# Designing a nanobody against Shewanella TapY2

The surface covered by this nanobody was mostly loop, rich in lysine and arginine, with exposed methionine, proline and leucine among the charges and a short helix and strands alongside. It belonged to a TapY2 family type IVa secretion system protein from Shewanella.

Target sequence: MMRYIPVMLMLVTTAAFAESIEKQEYKCHVITSVGEQVTLYRWPVEKMNYYMQRLPMKKVPKSGPGRRPLIKEVVECVESEAPFSTAVAQKLDANLAR

Starting nanobody: QVQLQESGGGLVQAGGSLRLSCAASGNIDDDSIMGWYRQAPGKEREFVAGITYDGIAEYADSVKGRFTISRDNAKNTVYLQMNSLKPEDTAVYYCAVDLDSDDADSFDDIYWGQGTQVTVSS

Here is the predicted structure of the unmutated complex.
Amino acid sequence: MMRYIPVMLMLVTTAAFAESIEKQEYKCHVITSVGEQVTLYRWPVEKMNYYMQRLPMKKVPKSGPGRRPLIKEVVECVESEAPFSTAVAQKLDANLAR
Amino acid sequence: QVQLQESGGGLVQAGGSLRLSCAASGNIDDDSIMGWYRQAPGKEREFVAGITYDGIAEYADSVKGRFTISRDNAKNTVYLQMNSLKPEDTAVYYCAVDLDSDDADSFDDIYWGQGTQVTVSS
């Protein structure tokens, strides 16, 4: 009984390389000079805390004509499918056009 | 591509004043926001004040009414006038420039200074 060993073609692809940055959607409860709102973002997975800490000083995302206020404070960010912890943020979230 | 140089920090008695300056080298355009953060020992860095190219300023609630941010676009320089200083204002103050304030999904265009120490003695 003869065993044939298949010649394994070793394709060394050093496939470094397009390390795709996997992103997911987050939502944040933010405070501005014109009131509280919920803002939407798409950030690298597991990087929510890094990006949310850099939101102060950014403009709120564009959502139509008019001036975009600066973010003064971030109260809470969560993944898009998760509920906010406060009723105020949950109400703002429910009223947000998506 | 942008370098930031802070100045004006130091030691001051409570109730005193300091003026911080931060000069940016490189290309600063009309989408940019300049501002200040601070970090006290053992605390996270916190936002202090920011100002748009058009002069719209925002402040953290803890400093509003005592601090004034201003900007000279011809010199690419931001200033923080700090009045009625309190010991709780003691921190390292960092200048920051955001060259693309419209894009909150990317933070590649945010530049930071080295920081300047502000110490308020009681």
């Amino acid at each position: 009984m003869m065993r044939y060993i298949p010649v394994m073609l070793m394709l060394v692809t050093t496939a470094a390389f397009a390390e795709s940055i996997e992103k997911q959607e987050y939502k944040c409860h933010v405070i501005t000079s014109v009131g509280e709102q919920v803002t939407l973002y798409r950030w690298p997975v597991e990087k929510m805390n890094y990006y949310m800490q850099r939101l102060p000083m950014k403009k709120v995302p564009k959502s139509g004509p008019g001036r975009r206020p600066l973010i003064k404070e971030v109260v809470e960010c969560v993944e898009s499918e998760a509920p906010f912890s406060t009723a105020v943020a949950q109400k703002l979230d429910a009223n947000l056009a998506r | 591509q942008v370098q930031l140089q802070e100045s004006g920090g130091g030691l001051v008695q409570a109730g005193g004043s300091l003026r911080l300056s931060c000069a940016a080298s490189g290309n600063i355009d009309d989408d940019s926001i300049m501002g200040w953060y601070r970090q006290a020992p053992g605390k996270e860095r916190e936002f202090v004040a920011g100002i748009t190219y058009d002069g719209i300023a925002e402040y953290a609630d803890s400093v509003k009414g005592r601090f004034t941010i201003s900007r000279d676009n011809a010199k690419n320089t931001v200033y923080l006038q700090m009045n009625s200083l309190k010991p709780e204002d003691t921190a390292v103050y960092y200048c920051a420039v955001d060259l693309d304030s419209d894009d909150a999904d990317s933070f590649d265009d945010i530049y930071w200074g080295q920081g300047t120490q502000v110490t308020v003695s009681s």

All structures, and all verdicts on whether binding rose, fell or held, came from computation rather than experiment. Residues are numbered sequentially along each chain, not by an antibody scheme. Each round mutated the baseline, the best binder up to that point.

## Round 1

Phenylalanine in place of Ala96 came with tyrosine in place of Ser101, both in CDR3. The alanine had grazed target Met57, and the serine target Lys58, Lys59 and Arg68. The variant was predicted to bind about as strongly, so the baseline stayed.

Tyr101 lay against target Lys58, Lys59 and Leu70 and made a backbone hydrogen bond with Lys59. Phe96 found no steady partner, and binder Tyr37 lost its hold on target Pro56 and Met57. Gains and losses may have cancelled.

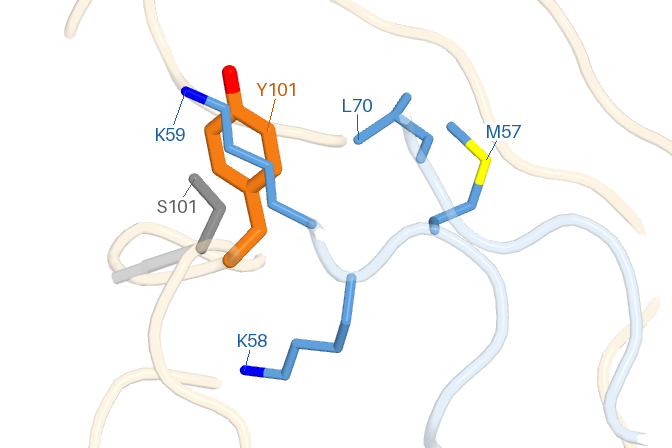
Tyrosine in place of Ser101 near target Met57, Lys58, Lys59 and Leu70, with the old side chain gray, the new one orange and the target blue. These views use one predicted model apiece and draw its polar contacts as dashes; some don't hold up in repeat predictions, and the text doesn't count them.

## Round 2

Glutamine went in place of Asp105, a CDR3 residue that had rested on target Arg42 and hydrogen-bonded to its backbone. The predicted outcome for engagement was an improvement, and Gln105 entered the baseline.

Glutamine kept the backbone bond and packed against target Tyr41. Its longer, neutral side chain can both donate and accept hydrogen bonds, which plausibly suited an exposed strand edge.

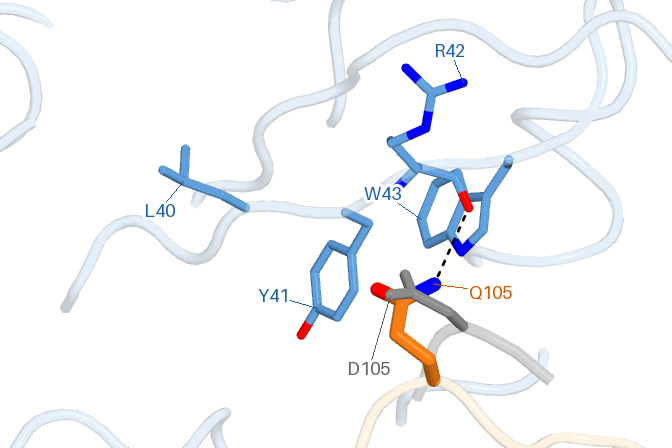
Glutamine in place of Asp105, beside target Leu40, Tyr41, Arg42 and Trp43.

## Round 3

Proline was tried in place of Ser101, which now leaned on target Lys59. Introducing it gave no real shift in predicted binding, and serine was retained.

Pro101 made a backbone hydrogen bond with Lys59, but binder Ala96 and Ala104 slipped off target Met57 and Pro61, respectively. The trade appeared even.

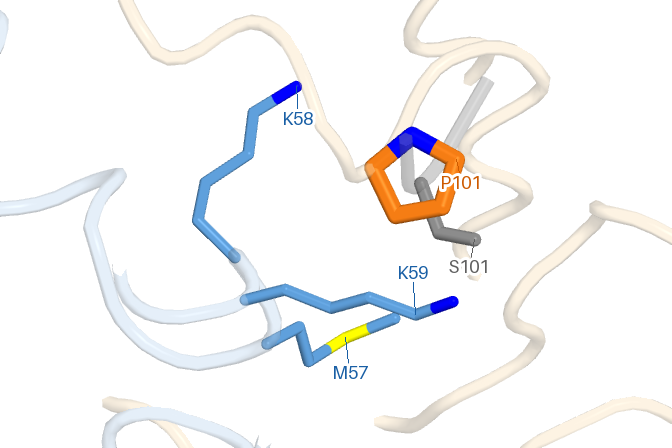
Proline in place of Ser101, near target Met57, Lys58 and Lys59.

## Round 4

Threonine went in place of Ala57, a CDR2 residue with no steady target contact. When this was modeled, the complex was stabilized, and Thr57 was carried forward.

Threonine made no steady contact either. However, neighboring binder Glu58 gained packing on target Ser33 and a salt bridge with target Lys72. The branched side chain may have helped indirectly by steadying the local backbone.

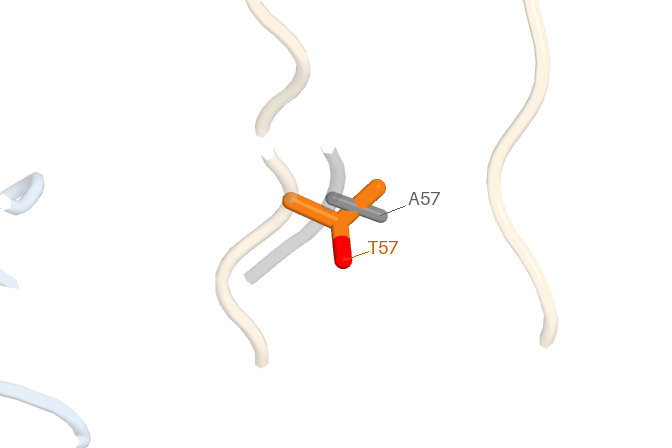
Threonine in place of Ala57, with no target residue close enough to draw.

## Round 5

Tyrosine in place of Ala104 was paired with alanine in place of Ser106. In CDR3, Ala104 had sat against target Pro61, while Ser106 shared a backbone hydrogen bond with target Lys58. The variant was predicted to bind far less strongly and was discarded.

No reliable binding arrangement emerged. Tyrosine may have crowded the site, or the loop may have needed the serine, but the effects could not be separated.

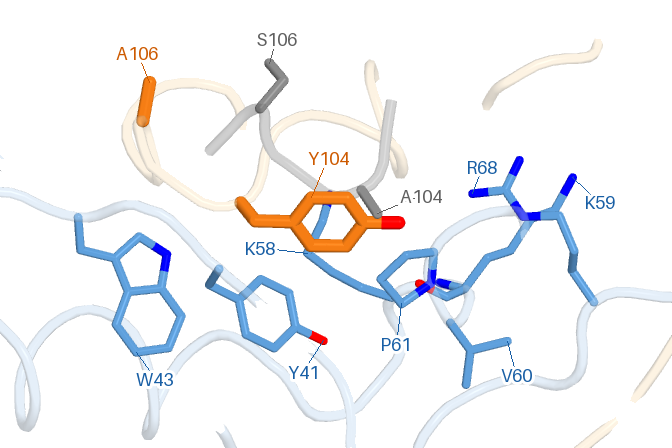
Tyrosine in place of Ala104 and alanine in place of Ser106, laid onto the earlier pose near target Tyr41, Trp43, Lys58 and Pro61.

## Round 6

Proline in place of Ser101 was tried on the current baseline, where the serine only brushed target Lys59 and Arg68. The predicted outcome for engagement was a loss, so serine remained.

The backbone bond to Lys59 reappeared, but binder Glu58 lost the Ser33 packing and Lys72 salt bridge it had gained with Thr57. That may explain why a previously neutral mutation now carried a cost.

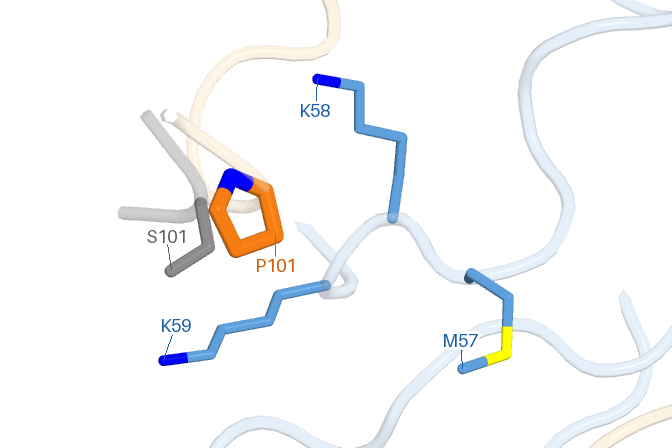
Proline in place of Ser101, beside target Met57, Lys58 and Lys59.

## Round 7

Glycine went in place of Met34, a CDR1 residue only marginally in contact with target Met57. Introducing it brought a steep decline in predicted binding, and it was rejected.

Gly34 had no steady contact, and binder Asp61 lost its salt bridge to target Lys72. This methionine usually points into a nanobody's core, so removing it may have loosened the scaffold.

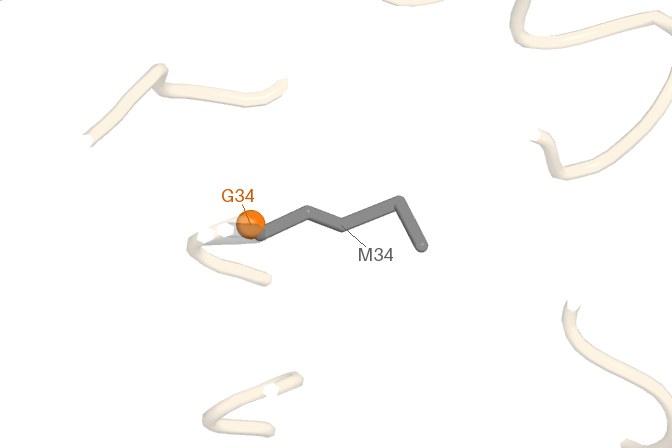
Glycine in place of Met34, with the old binder laid onto the new pose and no target residue near enough to draw.

## Round 8

Leucine was put in place of Gln105, which had packed on target Tyr41 and hydrogen-bonded to the backbone of target Leu40 and Arg42. When this was modeled, the complex was severely destabilized, so glutamine stayed.

The binder could not be placed with confidence. Unlike aspartate and glutamine, leucine has no side-chain hydrogen-bonding group, which this strand edge seemed to require.

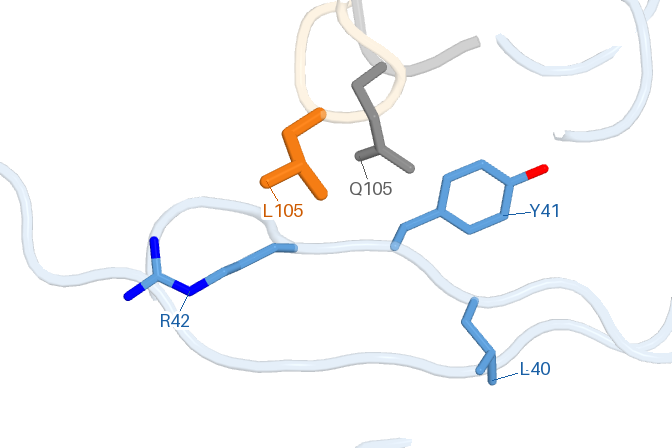
Leucine in place of Gln105, laid onto the earlier pose beside target Leu40, Tyr41 and Arg42.

## Round 9

Leucine went in place of Ala96, which by now nestled against target Met57. The variant was expected to bind much less strongly and was dropped.

Leu96 made no steady contact, and binder Tyr37 also came off Met57. Disturbed packing was a plausible cause, though size alone could not explain it: phenylalanine had been tolerated here, alongside Tyr101 on the starting design.

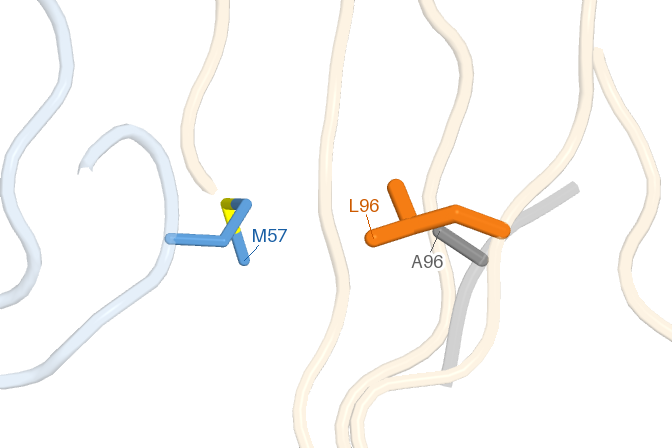
Leucine in place of Ala96, near target Met57.

## Round 10

Serine was tried in place of Asp98, the CDR3 residue that formed a salt bridge with target Lys58. The predicted outcome for engagement was a large loss, and aspartate was kept.

Ser98 merely skimmed target Met57 and Lys58, and binder Glu58 and Asp61 lost their salt bridges to target Lys72. The charge pair had probably anchored the binder on this basic loop.

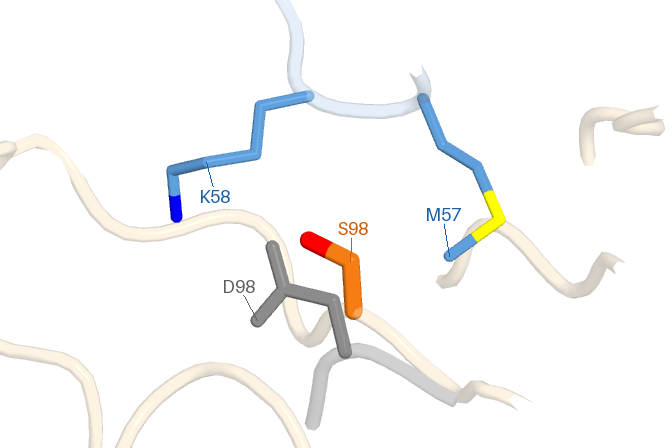
Serine in place of Asp98, near target Met57 and Lys58.

## Round 11

Aspartate went in place of Ser101, still in light contact with target Lys59 and Arg68. Introducing it gave a sharp decline in predicted binding, leaving the baseline unchanged.

Asp101 made a backbone hydrogen bond to Arg68 but no salt bridge, and binder Gln105 lost its bond to target Leu40. Another charge among the binder's Asp100, Asp102 and Asp103 may have strained the loop through repulsion.

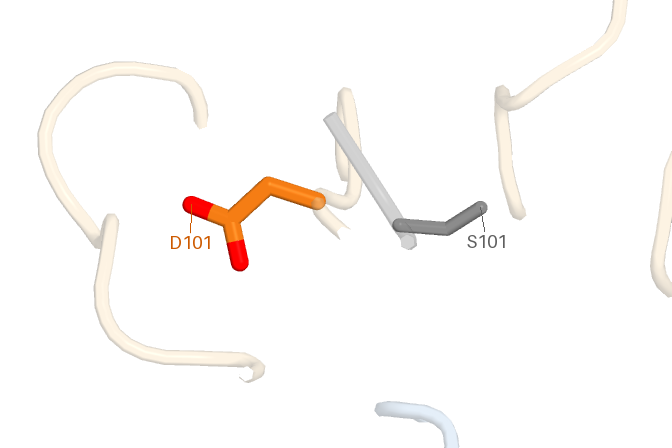
Aspartate in place of Ser101, with the old binder laid onto the new pose and no target residue within drawing range.

## Round 12

Glutamate in place of Asp100 came with asparagine in place of Asp102. Asp100 had grazed target Lys58, while Asp102 held target Arg68 through a salt bridge and a backbone hydrogen bond. When the pair was modeled, the complex was greatly destabilized, and neither was kept.

Glu100 stayed marginal. Asn102 gave up the salt bridge but hydrogen-bonded to target Lys59 and Arg68. These modest changes did not readily explain so large a drop.

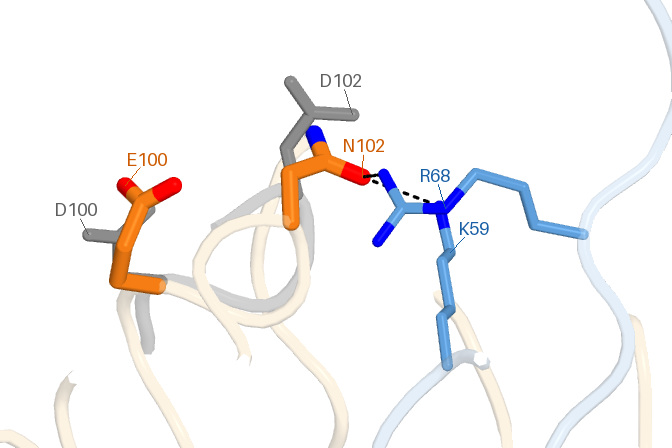
Glutamate in place of Asp100 and asparagine in place of Asp102, with target Lys59 and Arg68.

## Round 13

Valine went in place of Ile33, a CDR1 residue packed against target Met57, Lys59 and Leu70. The variant was predicted to bind more strongly and became the baseline.

Val33 kept Met57 and Leu70, while binder Ser101 settled on Lys59 and binder Ile56 reached target Arg67. The shorter side chain may have let the surrounding loops approach more closely.

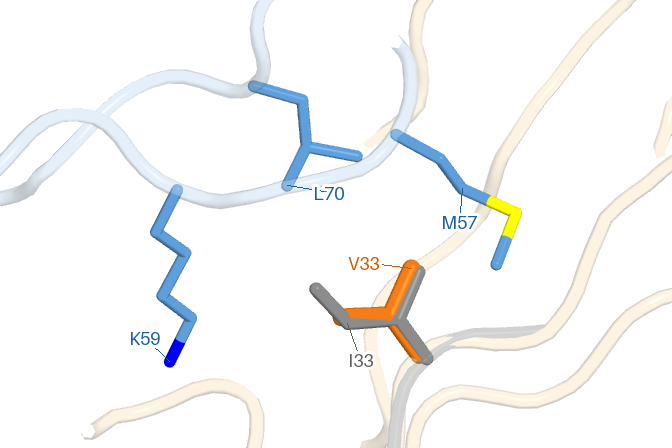
Valine in place of Ile33, among target Met57, Lys59 and Leu70.

## Round 14

Arginine was put in place of Gly35, a CDR1 residue at the fringe of target Met57. The predicted outcome for engagement was a heavy loss, so glycine stayed.

The binder shifted. Arg35 hydrogen-bonded to the backbone of target Pro56, while binder Tyr37 lost both its bond and its packing there. A long, positive side chain probably fitted poorly in this tight spot on a basic surface.

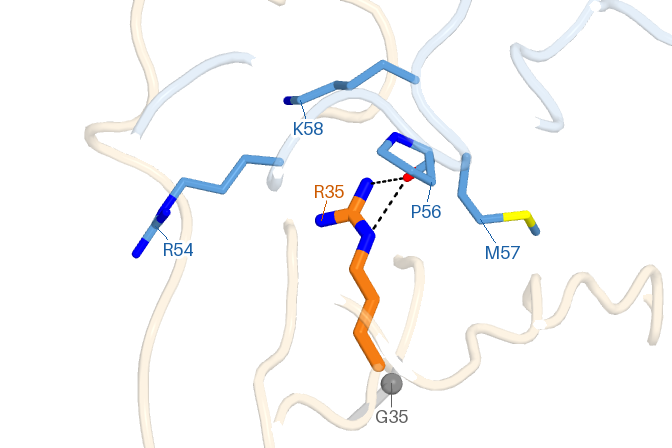
Arginine in place of Gly35, with the old binder laid onto the new pose near target Arg54, Pro56, Met57 and Lys58.

## Round 15

Asparagine in place of Asp102 was tried alone. The aspartate now had a salt bridge with target Lys59 and a backbone hydrogen bond to target Arg68. The mutation gave no appreciable shift in predicted binding and was not adopted.

Asn102 kept the backbone bond and hydrogen-bonded to Lys59, so the charge appeared dispensable. This cast suspicion on Glu100 in round 12, although the baseline had since changed.

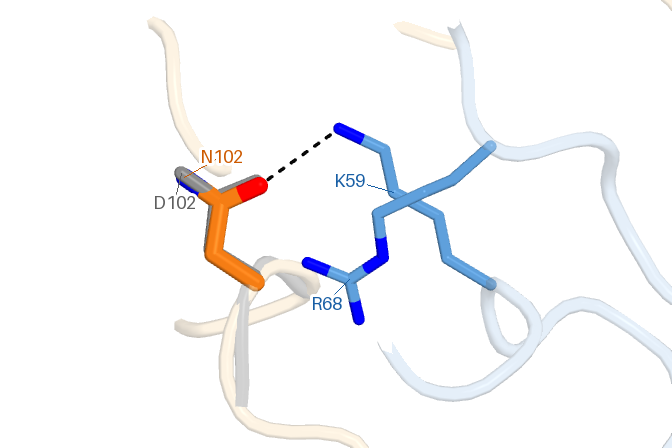
Asparagine in place of Asp102, beside target Lys59 and Arg68.

## Round 16

Aspartate went in place of Glu58 in CDR2. The glutamate had hydrogen-bonded to target Ser33, packed on Ser33, Leu70 and Lys72, and formed a salt bridge with Lys72. When the mutation was modeled, the complex was badly destabilized, and glutamate remained.

Asp58 only brushed target Pro56, Met57 and Lys72. With the same charge but one methylene fewer, it apparently lacked the reach.

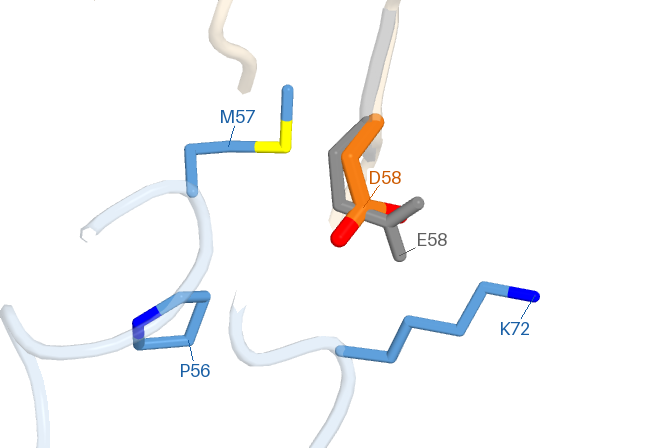
Aspartate in place of Glu58, with the old binder laid onto the new pose near target Pro56, Met57 and Lys72.

## Round 17

Alanine in place of Ser101 was combined with arginine in place of Ser106. Ser101 had rested on target Lys59, and Ser106 had a backbone hydrogen bond to target Lys58. The variant was predicted to bind less strongly and was set aside.

Ala101 and Arg106 made backbone bonds to Lys59 and Lys58, respectively, but binder Tyr37 and Ala104 lost their packing on target prolines. Added positive charge may have hurt, though neither mutation was isolated.

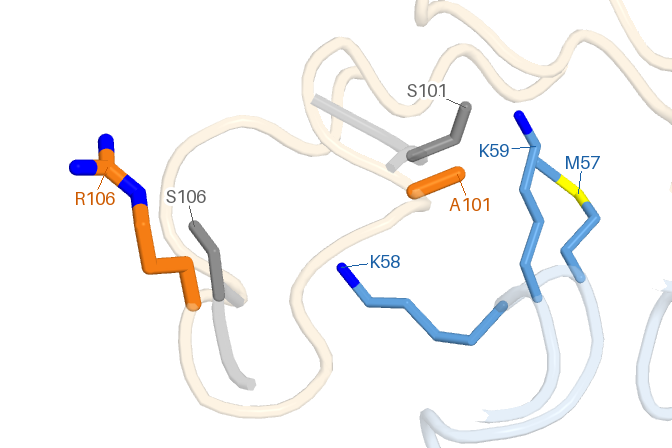
Alanine in place of Ser101 and arginine in place of Ser106, near target Met57, Lys58 and Lys59.

## Round 18

Phenylalanine went in place of Ile51, a CDR2 residue in slight contact with target Leu70. The predicted outcome for engagement was a major loss, and isoleucine was retained.

No dependable pose was found. This position normally faces into the nanobody, so a bulky ring may have distorted CDR2.

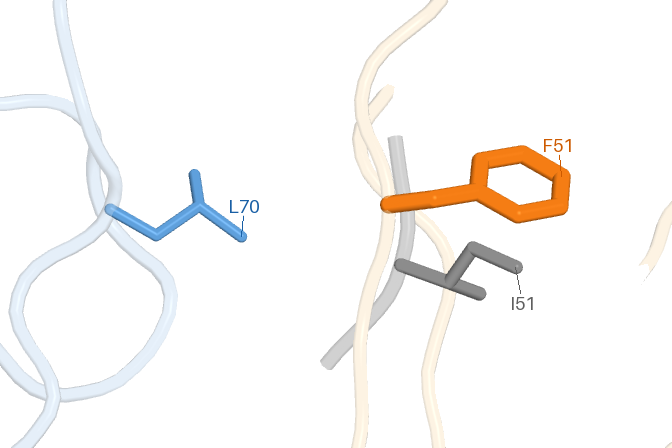
Phenylalanine in place of Ile51, near target Leu70.

## Round 19

Serine in place of Thr52 came with methionine in place of Phe107. In CDR2, Thr52 had packed on target Leu70; in CDR3, Phe107 had lain against target Tyr51, Arg54, Leu55 and Lys58. Introducing both gave an improvement in predicted binding, and both were carried forward.

Ser52 only grazed target Lys59 and Leu70, Met107 kept just Tyr51, and binder Asp61 gained packing on target Lys72. These sparser contacts did not explain the gain, and neither mutation could be credited alone.

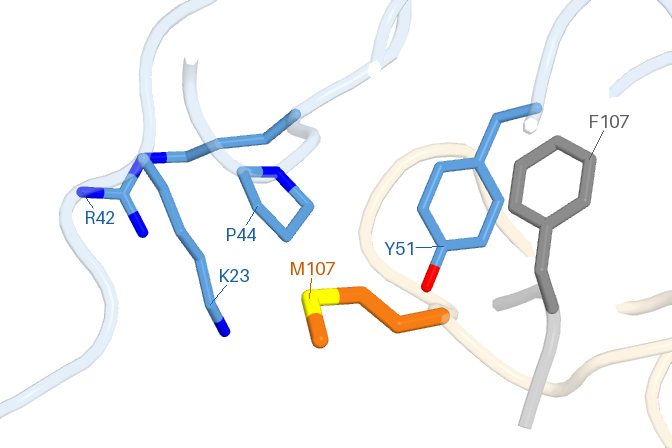
Methionine in place of Phe107, with the old binder laid onto the new pose near target Lys23, Arg42, Pro44 and Tyr51.

## The best design

The round 19 variant, carrying Val33, Ser52, Thr57, Gln105 and Met107, was the best overall. It was predicted to bind far better than the starting nanobody, with a confidently modeled interface.

Final sequence: QVQLQESGGGLVQAGGSLRLSCAASGNIDDDSVMGWYRQAPGKEREFVAGISYDGITEYADSVKGRFTISRDNAKNTVYLQMNSLKPEDTAVYYCAVDLDSDDAQSMDDIYWGQGTQVTVSS

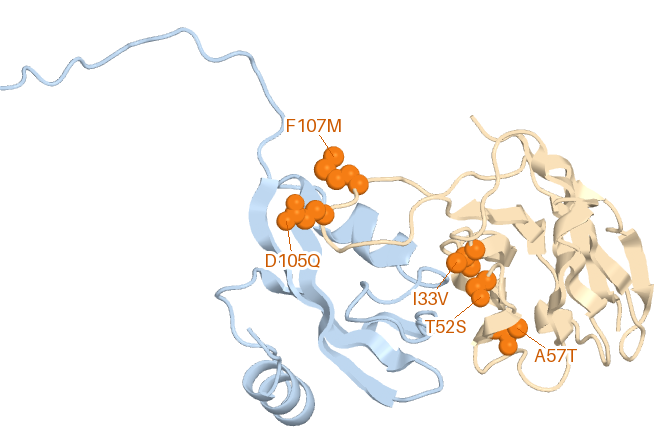
The whole final complex, with the target pale blue, the binder pale orange and the side chains that differ from the start as orange spheres.

## What this target wants from a binder

The predictions favored a close nonpolar fit over target Pro56, Met57 and Leu70, supplied by binder Val33, Tyr37, Phe47 and Ala96. Around it they favored well-placed acids: binder Asp98 against target Lys58, Asp54 against Arg67, and Asp61 and the long-reaching Glu58 near Lys72. Binder position 102 accepted a neutral amide. Position 105 did best with glutamine, although its contacts did not persist in the final model. Away from the contact surface, threonine was preferred to alanine at 57.

The predictions disfavored arginine at binder position 35, leucine at 96 or 105, an extra acid at 101, and shortening Glu58 or neutralizing Asp98. They also favored leaving the probable core residues Met34 and Ile51 alone, however little these touched the target.